Student: A histidine sits beside a tyrosine on one of this target's helices, next to a leucine-bearing loop. What is the protein, and what is set against it?

Tutor: It is a SatD family protein from Cytophagales, possibly a single domain, paired with a helical minibinder of 93 residues. All structures and binding effects discussed here are computed, not measured.

Student: Then here is the target: MKSNSKNYYILMADIIGSSRQPGGKLMEAFKAVVEEVNKKCHYQLLSPLTITLGDEFQGVVADLAAGLQVMVALEELIVLHNKPFSLRYVINYGPIDTPVNTAKAHAMLGNGLTQAREMLEQVKKDKGNRYKLEPGNTQQHKMLERALLLYQSLVDAWKPADSLLISTFLQNPDYKVVAGKLGKVRSLMWKREKSLKIKEYIAARELLHLIAAA

And the starting binder, our first template: MSKVEELEQLAEEVERTTDRDEALILFKFFEAVAGRYAERNDIDLSQFDRQRDRYEEVQRDPDPHDELLEILREFFRLIDRFEAERRRRRRRR

This is the structural model for those sequences.
């Protein structure tokens, strides 16, 4: 049988704990982050992130590096806006049998999408892990698993009270500039840069990109 | 293969395809490579905002192919300008 099937990188995510009765304000915050990422990551998305069933989204990304860029952008926007939720993510490389919809990630079929949804269910069962990737390359997969473990440990250690400080550092990771922006003493900002592990976060973020781009 | 060579190859694929959905997805791959080009050359993505906005309109068009080609041509005009500027900066350095 003739098929238009091609392999794509599929990104799916959902709100951790959303099955317990997410509120309207939570859903508005979730929708806002998705809309902002679709704008910010236009060049990484073949099909924009589209909310399905209210508490999850799916999308198609250009390549593995693009998928990780979108994930990082989501994590950083959640911090920037001090959003009261966390996401769990999957990236699966697999077939989509229908045309990819560049306007929104709907009306698509294929085993790549089925497998990505199964992976999302698997992450729900694996307490403490927020990421599951199947990049189609065994060595890349092993490296990304380890790099994501480190990445997650840095992000998950941050506290909501530090949201403004962290986001200011991420916009410009020069403690002298951060001190100026926040009206704080430079030596204090250097100390906070170290305690928040800003340089380690930036290194982990770069490591994800380097592995995915290799 | 350089990013410019990848862009040229993808633009040729868009030009050759007659299927609407295929042309749109090939164009999205072109945009992804253009984003990588901009990133590697420290070009602000806002330089491509006009072309991005045109694409957002054209993907709703039942017959987008001619407009997609116009958008591709505008991308290459911008890229040629950036490449010429890079050559001038190298000579001065």

What happens with E22L+E31R+E56Q?

Tutor: That mutant ranks far lower, and no reliable complex is predicted. In the template, Glu31 on binder helix 2 and Glu56 on helix 3 both hydrogen-bond to the target's His42, and Glu31 also rests against its Tyr43. Binder Glu22 only grazes target Lys6. Arginine at 31 is longer and oppositely charged, so it may suit the histidine poorly, but three simultaneous substitutions leave the cause open.

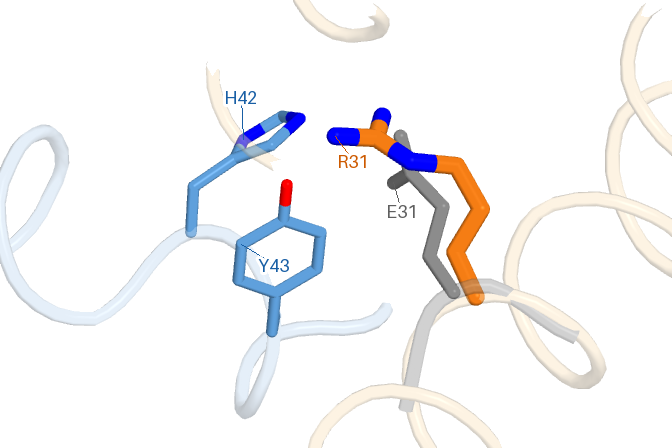
E31R beside target His42 and Tyr43, with the old side chain gray, the new one orange and target residues blue. Here and below, any dashes link polar atoms that lie close in one sampled model; the text counts only contacts that most of the models share.

Student: And K28A+F29Y?

Tutor: Computed binding drops sharply, again without a trustworthy pose. Binder Lys28, on helix 2, hydrogen-bonds to target His42 and to the backbone of His42 and Leu45, while lying against Leu46 and Thr102. Alanine has neither the reach nor the donor group for that. Tyrosine also adds a hydroxyl where binder Phe29 meets target Tyr8 and Leu46, so either change could matter.

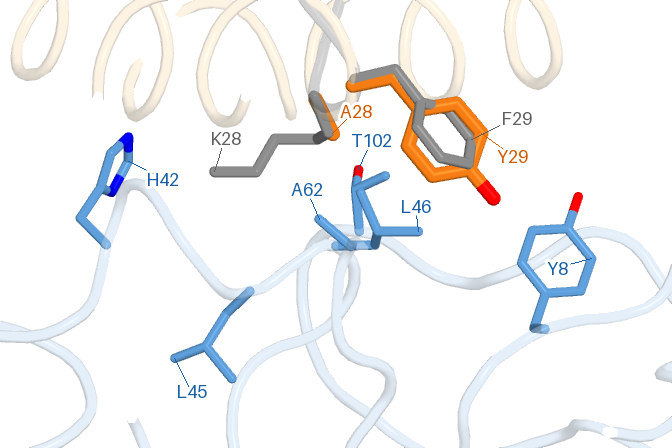
K28A+F29Y laid onto the template's pose, with target Tyr8, His42, Leu45, Leu46 and Thr102.

Student: What about I25L?

Tutor: It is predicted to be highly advantageous. On binder helix 2, Ile25 touches target Leu46 and Val100; leucine keeps both and also reaches Tyr8 and Thr102. The two side chains are the same size, but leucine branches farther from the backbone, which probably fits this largely nonpolar patch better. This mutant becomes the template.

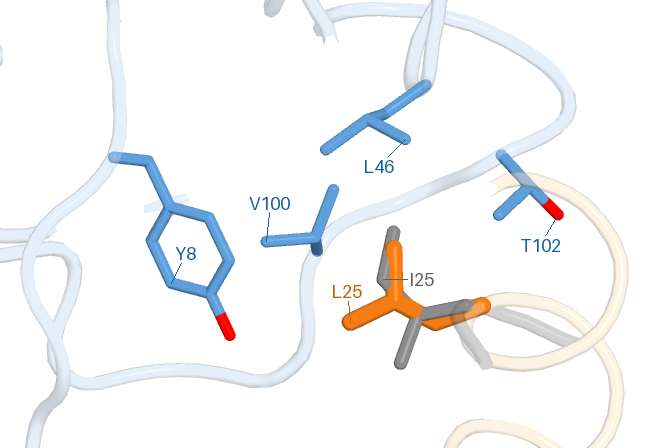
I25L among target Tyr8, Leu46, Val100 and Thr102.

Student: How does F29M compare with that?

Tutor: It is predicted to be tolerated, ranking about level. Methionine keeps the phenylalanine's contact with target Leu46 but gives up Tyr8. Elsewhere, binder Asp21 leaves target Pro99, and binder Tyr55 and Gln59 lose a hydrogen bond and a packing contact, respectively, with Thr102. A flexible nonpolar chain seems sufficient here, but with no gain, Phe29 stays.

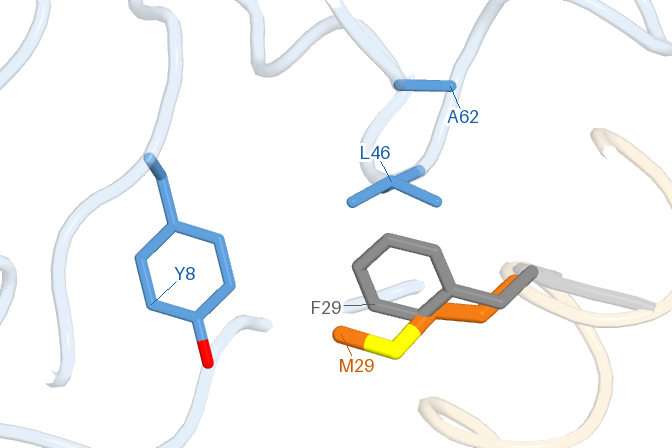
F29M near target Tyr8, Leu46 and Ala62.

Student: Next, A32I+L45I?

Tutor: The calculation disfavors it. Ala32, on binder helix 2, only brushes target Tyr43 and Ala62, whereas isoleucine presses against Leu46 and Ala62. The binder's residue 45, on helix 3, meets Tyr43 either way. However, binder Leu25 loses target Tyr8, and Lys28 no longer rests on Thr102. Extra bulk at 32 may nudge the helix away from its other partners, though the change at 45 could contribute.

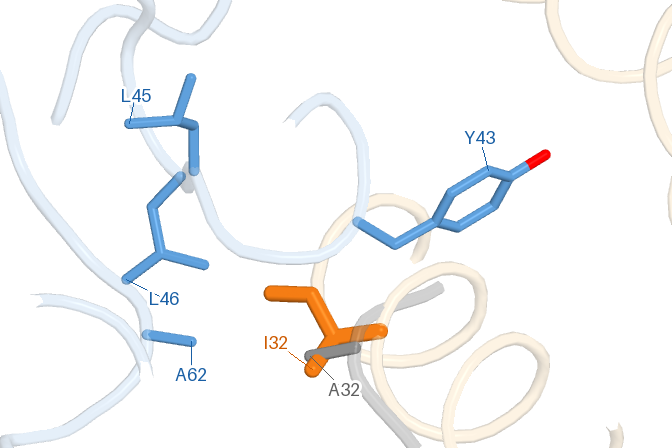
A32I with target Tyr43, Leu45, Leu46 and Ala62.

Student: What does E39F do?

Tutor: Computed binding is essentially unchanged. Glu39, on binder helix 2, scarcely reaches target Gln69, and phenylalanine finds no lasting partner. The position appears peripheral, and the template keeps its glutamate.

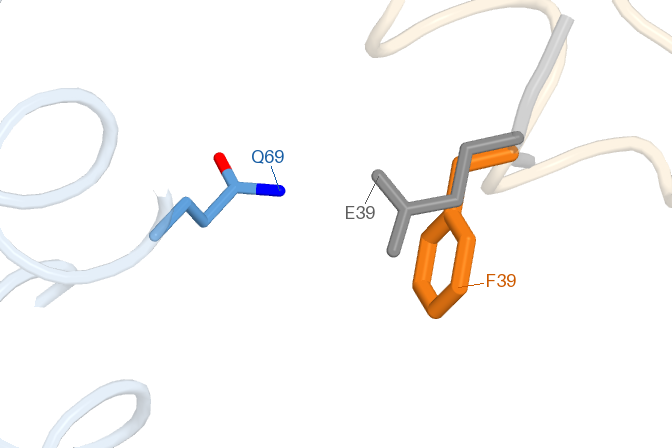
E39F near target Gln69.

Student: And E22K+A32G?

Tutor: This pair is computed to be strongly unfavorable, with no dependable pose. Binder Glu22 has no persistent target contact in this template, and Ala32 only skims Tyr43 and Ala62, so the contacts explain little. Glycine could destabilize helix 2, or the charge reversal could be responsible.

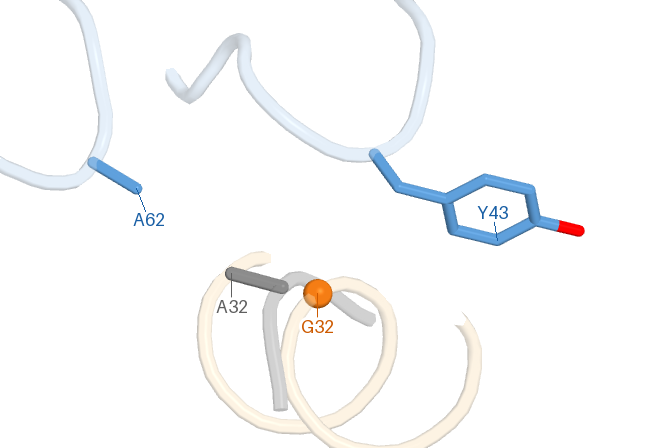
A32G beside target Tyr43 and Ala62.

Student: How about F30V+E39F+E56Y?

Tutor: It ranks much lower, despite some new contacts. Binder Tyr56 lies against target His42 and hydrogen-bonds to it, where the glutamate was barely in reach, and Phe39 meets target His209. The binder also gains backbone-involving hydrogen bonds from Phe48 to Tyr43 and from Gln59 to Thr102. Against that, Asp21 loses target Pro99, and Gln59 loses its packing against Thr102 and its bond to the Ala103 backbone. Since E39F alone is neutral, suspicion falls on the other two. Residue 30 has no steady target contact in either form, so shrinking it might disturb the binder's own packing.

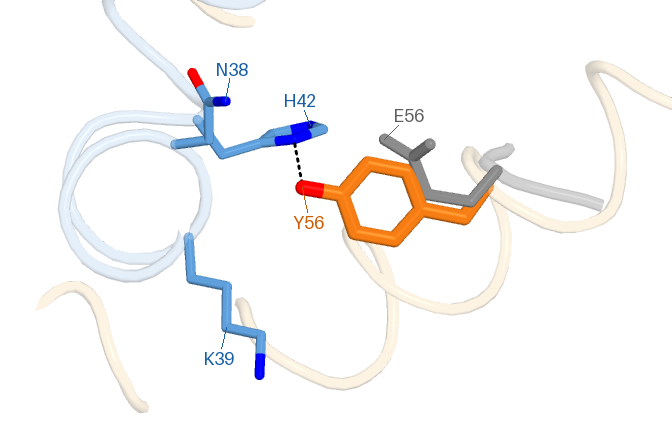
E56Y with target Asn38, Lys39 and His42.

Student: What comes of D19Q+L25Y?

Tutor: It is predicted to be very damaging, and the complex can no longer be modelled with confidence. Asp19, in a binder loop, hardly touches target Lys2, while Leu25 nestles among Tyr8, Leu46, Val100 and Thr102. Tyrosine may be too large and polar for that spot, although it is not tested alone.

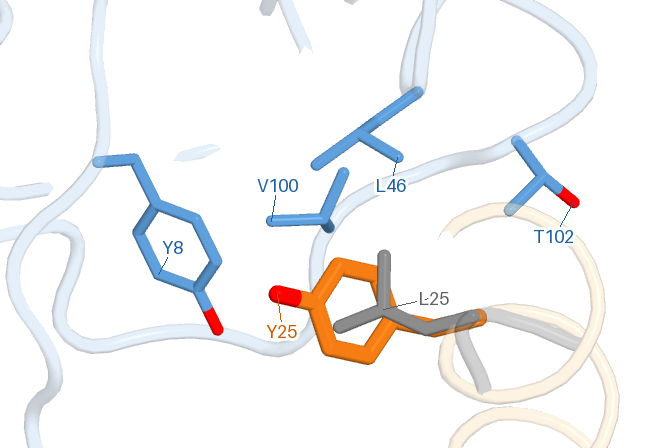
L25Y among target Tyr8, Leu46, Val100 and Thr102.

Student: And K28V+R36K+L45M?

Tutor: Computed binding goes far down, leaving no credible pose. Valine cannot make binder Lys28's hydrogen bonds to target His42 and Leu45. Arg36, on binder helix 2, forms a salt bridge with target Asp63; lysine keeps the charge but is shorter. Methionine changes the shape of the binder residue lying against Tyr43. The lost donor at 28 is a plausible cause, though not an isolated one.

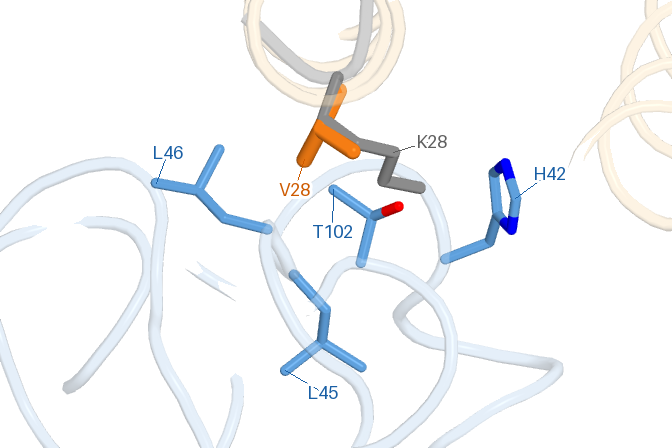
K28V laid onto the template's pose, with target His42, Leu45, Leu46 and Thr102.

Student: What of K28E+R36L?

Tutor: The calculation heavily disfavors it and finds no convincing complex. Glutamate at binder position 28 would put a negative charge where lysine donates hydrogen bonds to the target's backbone carbonyls, and leucine at 36 cannot pair with target Asp63.

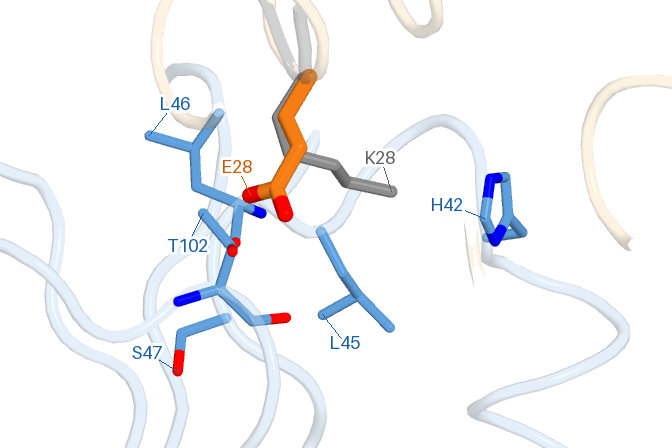
K28E laid onto the template's pose, with target His42, Leu45, Leu46, Ser47 and Thr102.

Student: How does K28R+E31Q+A34I fare?

Tutor: It ranks higher. Binder Arg28 keeps a hydrogen bond to target His42, and its backbone partners are now Leu45, Leu46 and Thr102, in place of lysine's His42 and Leu45. It also adds Pro48 to its packing against Leu46 and Thr102. The broad guanidinium group can donate in several directions, which probably suits these loops. Gln31 preserves the glutamate's contacts with His42 and Tyr43. Ile34, also on helix 2, reaches Tyr43, where alanine had no steady partner. The credit cannot be divided, and all three substitutions enter the template.

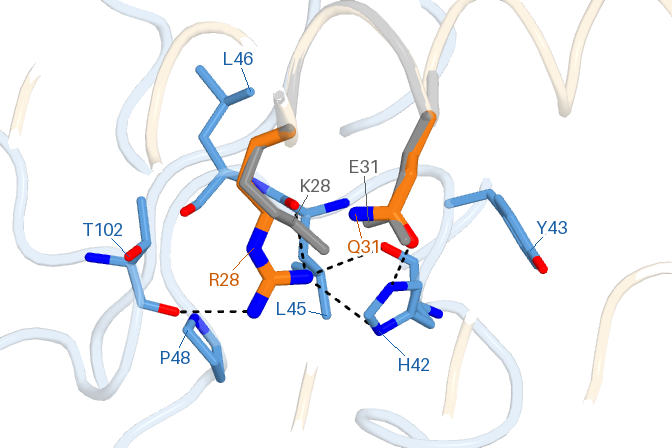
K28R+E31Q with target His42, Tyr43, Leu45, Leu46, Pro48 and Thr102.

Student: From there, R28M+R36M?

Tutor: That is computed to be very unfavorable, and the pose becomes uncertain. Methionine offers length without charge or donors. It cannot reproduce binder Arg28's hydrogen bonds to target His42 and the loop backbones, nor Arg36's salt bridge to Asp63 and hydrogen bond to Gln69.

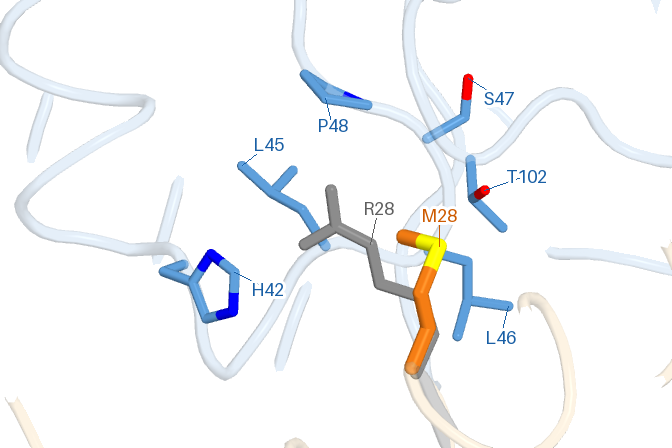
R28M laid onto the template's pose, with target His42, Leu45, Leu46, Ser47, Pro48 and Thr102.

Student: And Q31E+R52F?

Tutor: Computed binding falls steeply, with no reliable pose. Binder Gln31 hydrogen-bonds to target His42 and touches Tyr43, while Arg52, on helix 3, leans on His42. Glutamate makes the same contacts at 31 in earlier templates, so a rigid ring crowding the histidine from 52 is the likelier problem. Still, glutamate might behave differently among these new neighbors.

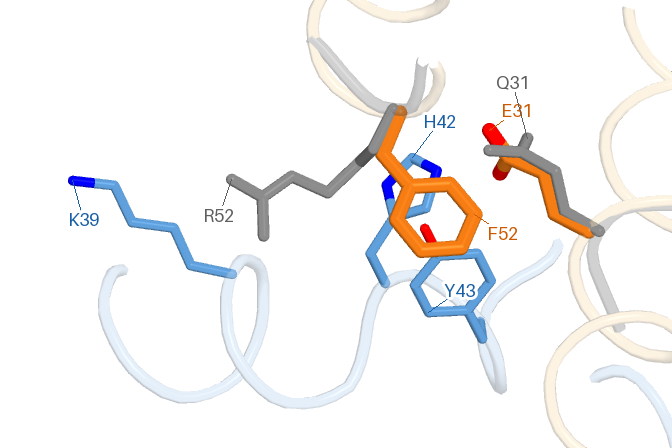
Q31E+R52F laid onto the template's pose, with target Lys39, His42 and Tyr43.

Student: What about R52V+Y55F?

Tutor: This mutant is favored by the calculation. Binder Val52 contacts both His42 and Tyr43 on the target, where arginine contacted only the histidine. Phe55, on the same helix, barely meets His42, which the tyrosine lay against, and binder Arg28 loses its hydrogen bond to that residue. A compact nonpolar side chain at 52 may sit better against the two rings, but removing the hydroxyl at 55 could also help. Both substitutions are carried forward.

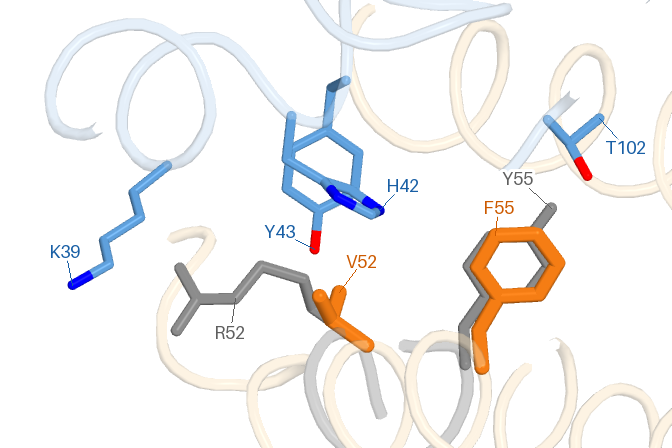
R52V+Y55F with target Lys39, His42, Tyr43 and Thr102.

Student: And R28L+R36Y?

Tutor: It is predicted to be severely damaging, and no pose can be trusted. Leucine cannot supply binder Arg28's hydrogen bonds to the backbone of target Leu45, Leu46 and Thr102, and tyrosine lacks the charge that pairs Arg36 with Asp63. The template stands.

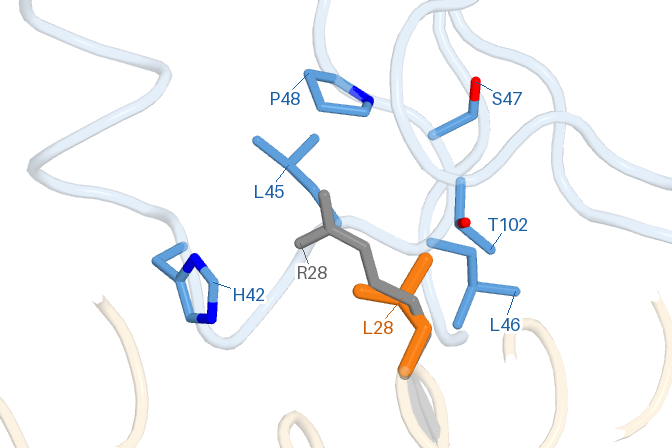
R28L laid onto the template's pose, with target His42, Leu45, Leu46, Ser47, Pro48 and Thr102.

Student: Which design comes out best overall?

Tutor: The one carrying I25L+K28R+E31Q+A34I+R52V+Y55F. It ranks far above the start, and its interface is predicted with confidence.

Its sequence is: MSKVEELEQLAEEVERTTDRDEALLLFRFFQAVIGRYAERNDIDLSQFDRQVDRFEEVQRDPDPHDELLEILREFFRLIDRFEAERRRRRRRR

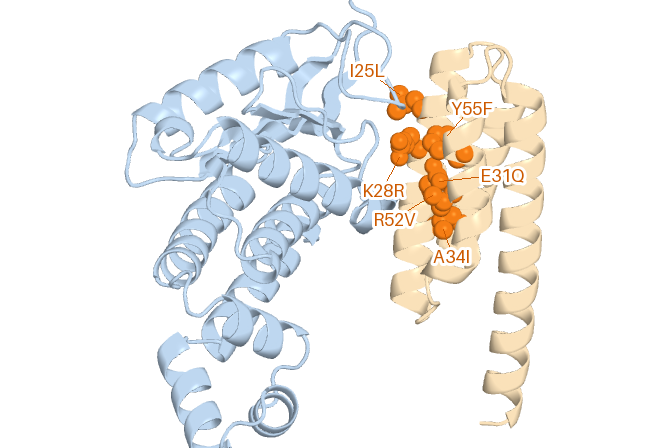
The whole final complex, with the target pale blue, the binder pale orange and side chains that differ from the start as orange spheres.

Student: So what does this target want from a binder?

Tutor: The predictions favor nonpolar packing around a long, positively charged hydrogen-bond donor. That donor is binder position 28, lysine or, in the best design, arginine reaching the backbone of target Leu45, Leu46 and Thr102. Beside it, leucine at 25 gives the clearest single gain, and phenylalanine or methionine at 29 covers Leu46.

Around target His42 and Tyr43, the favored arrangement is a hydrogen-bonding glutamine at binder position 31, with aliphatic side chains at 34, 45 and 52. Toward the edges, binder Arg36 pairs with target Asp63, and Gln59 hydrogen-bonds to Thr102 and Ala103.

The predictions argue most consistently against a nonpolar or acidic residue at 28. Replacing Arg36 also looks risky, though it only ever changes together with 28. Be wary, too, of tyrosine at 25, phenylalanine at 52, and glycine or isoleucine in place of Ala32, remembering that each appears only alongside other substitutions.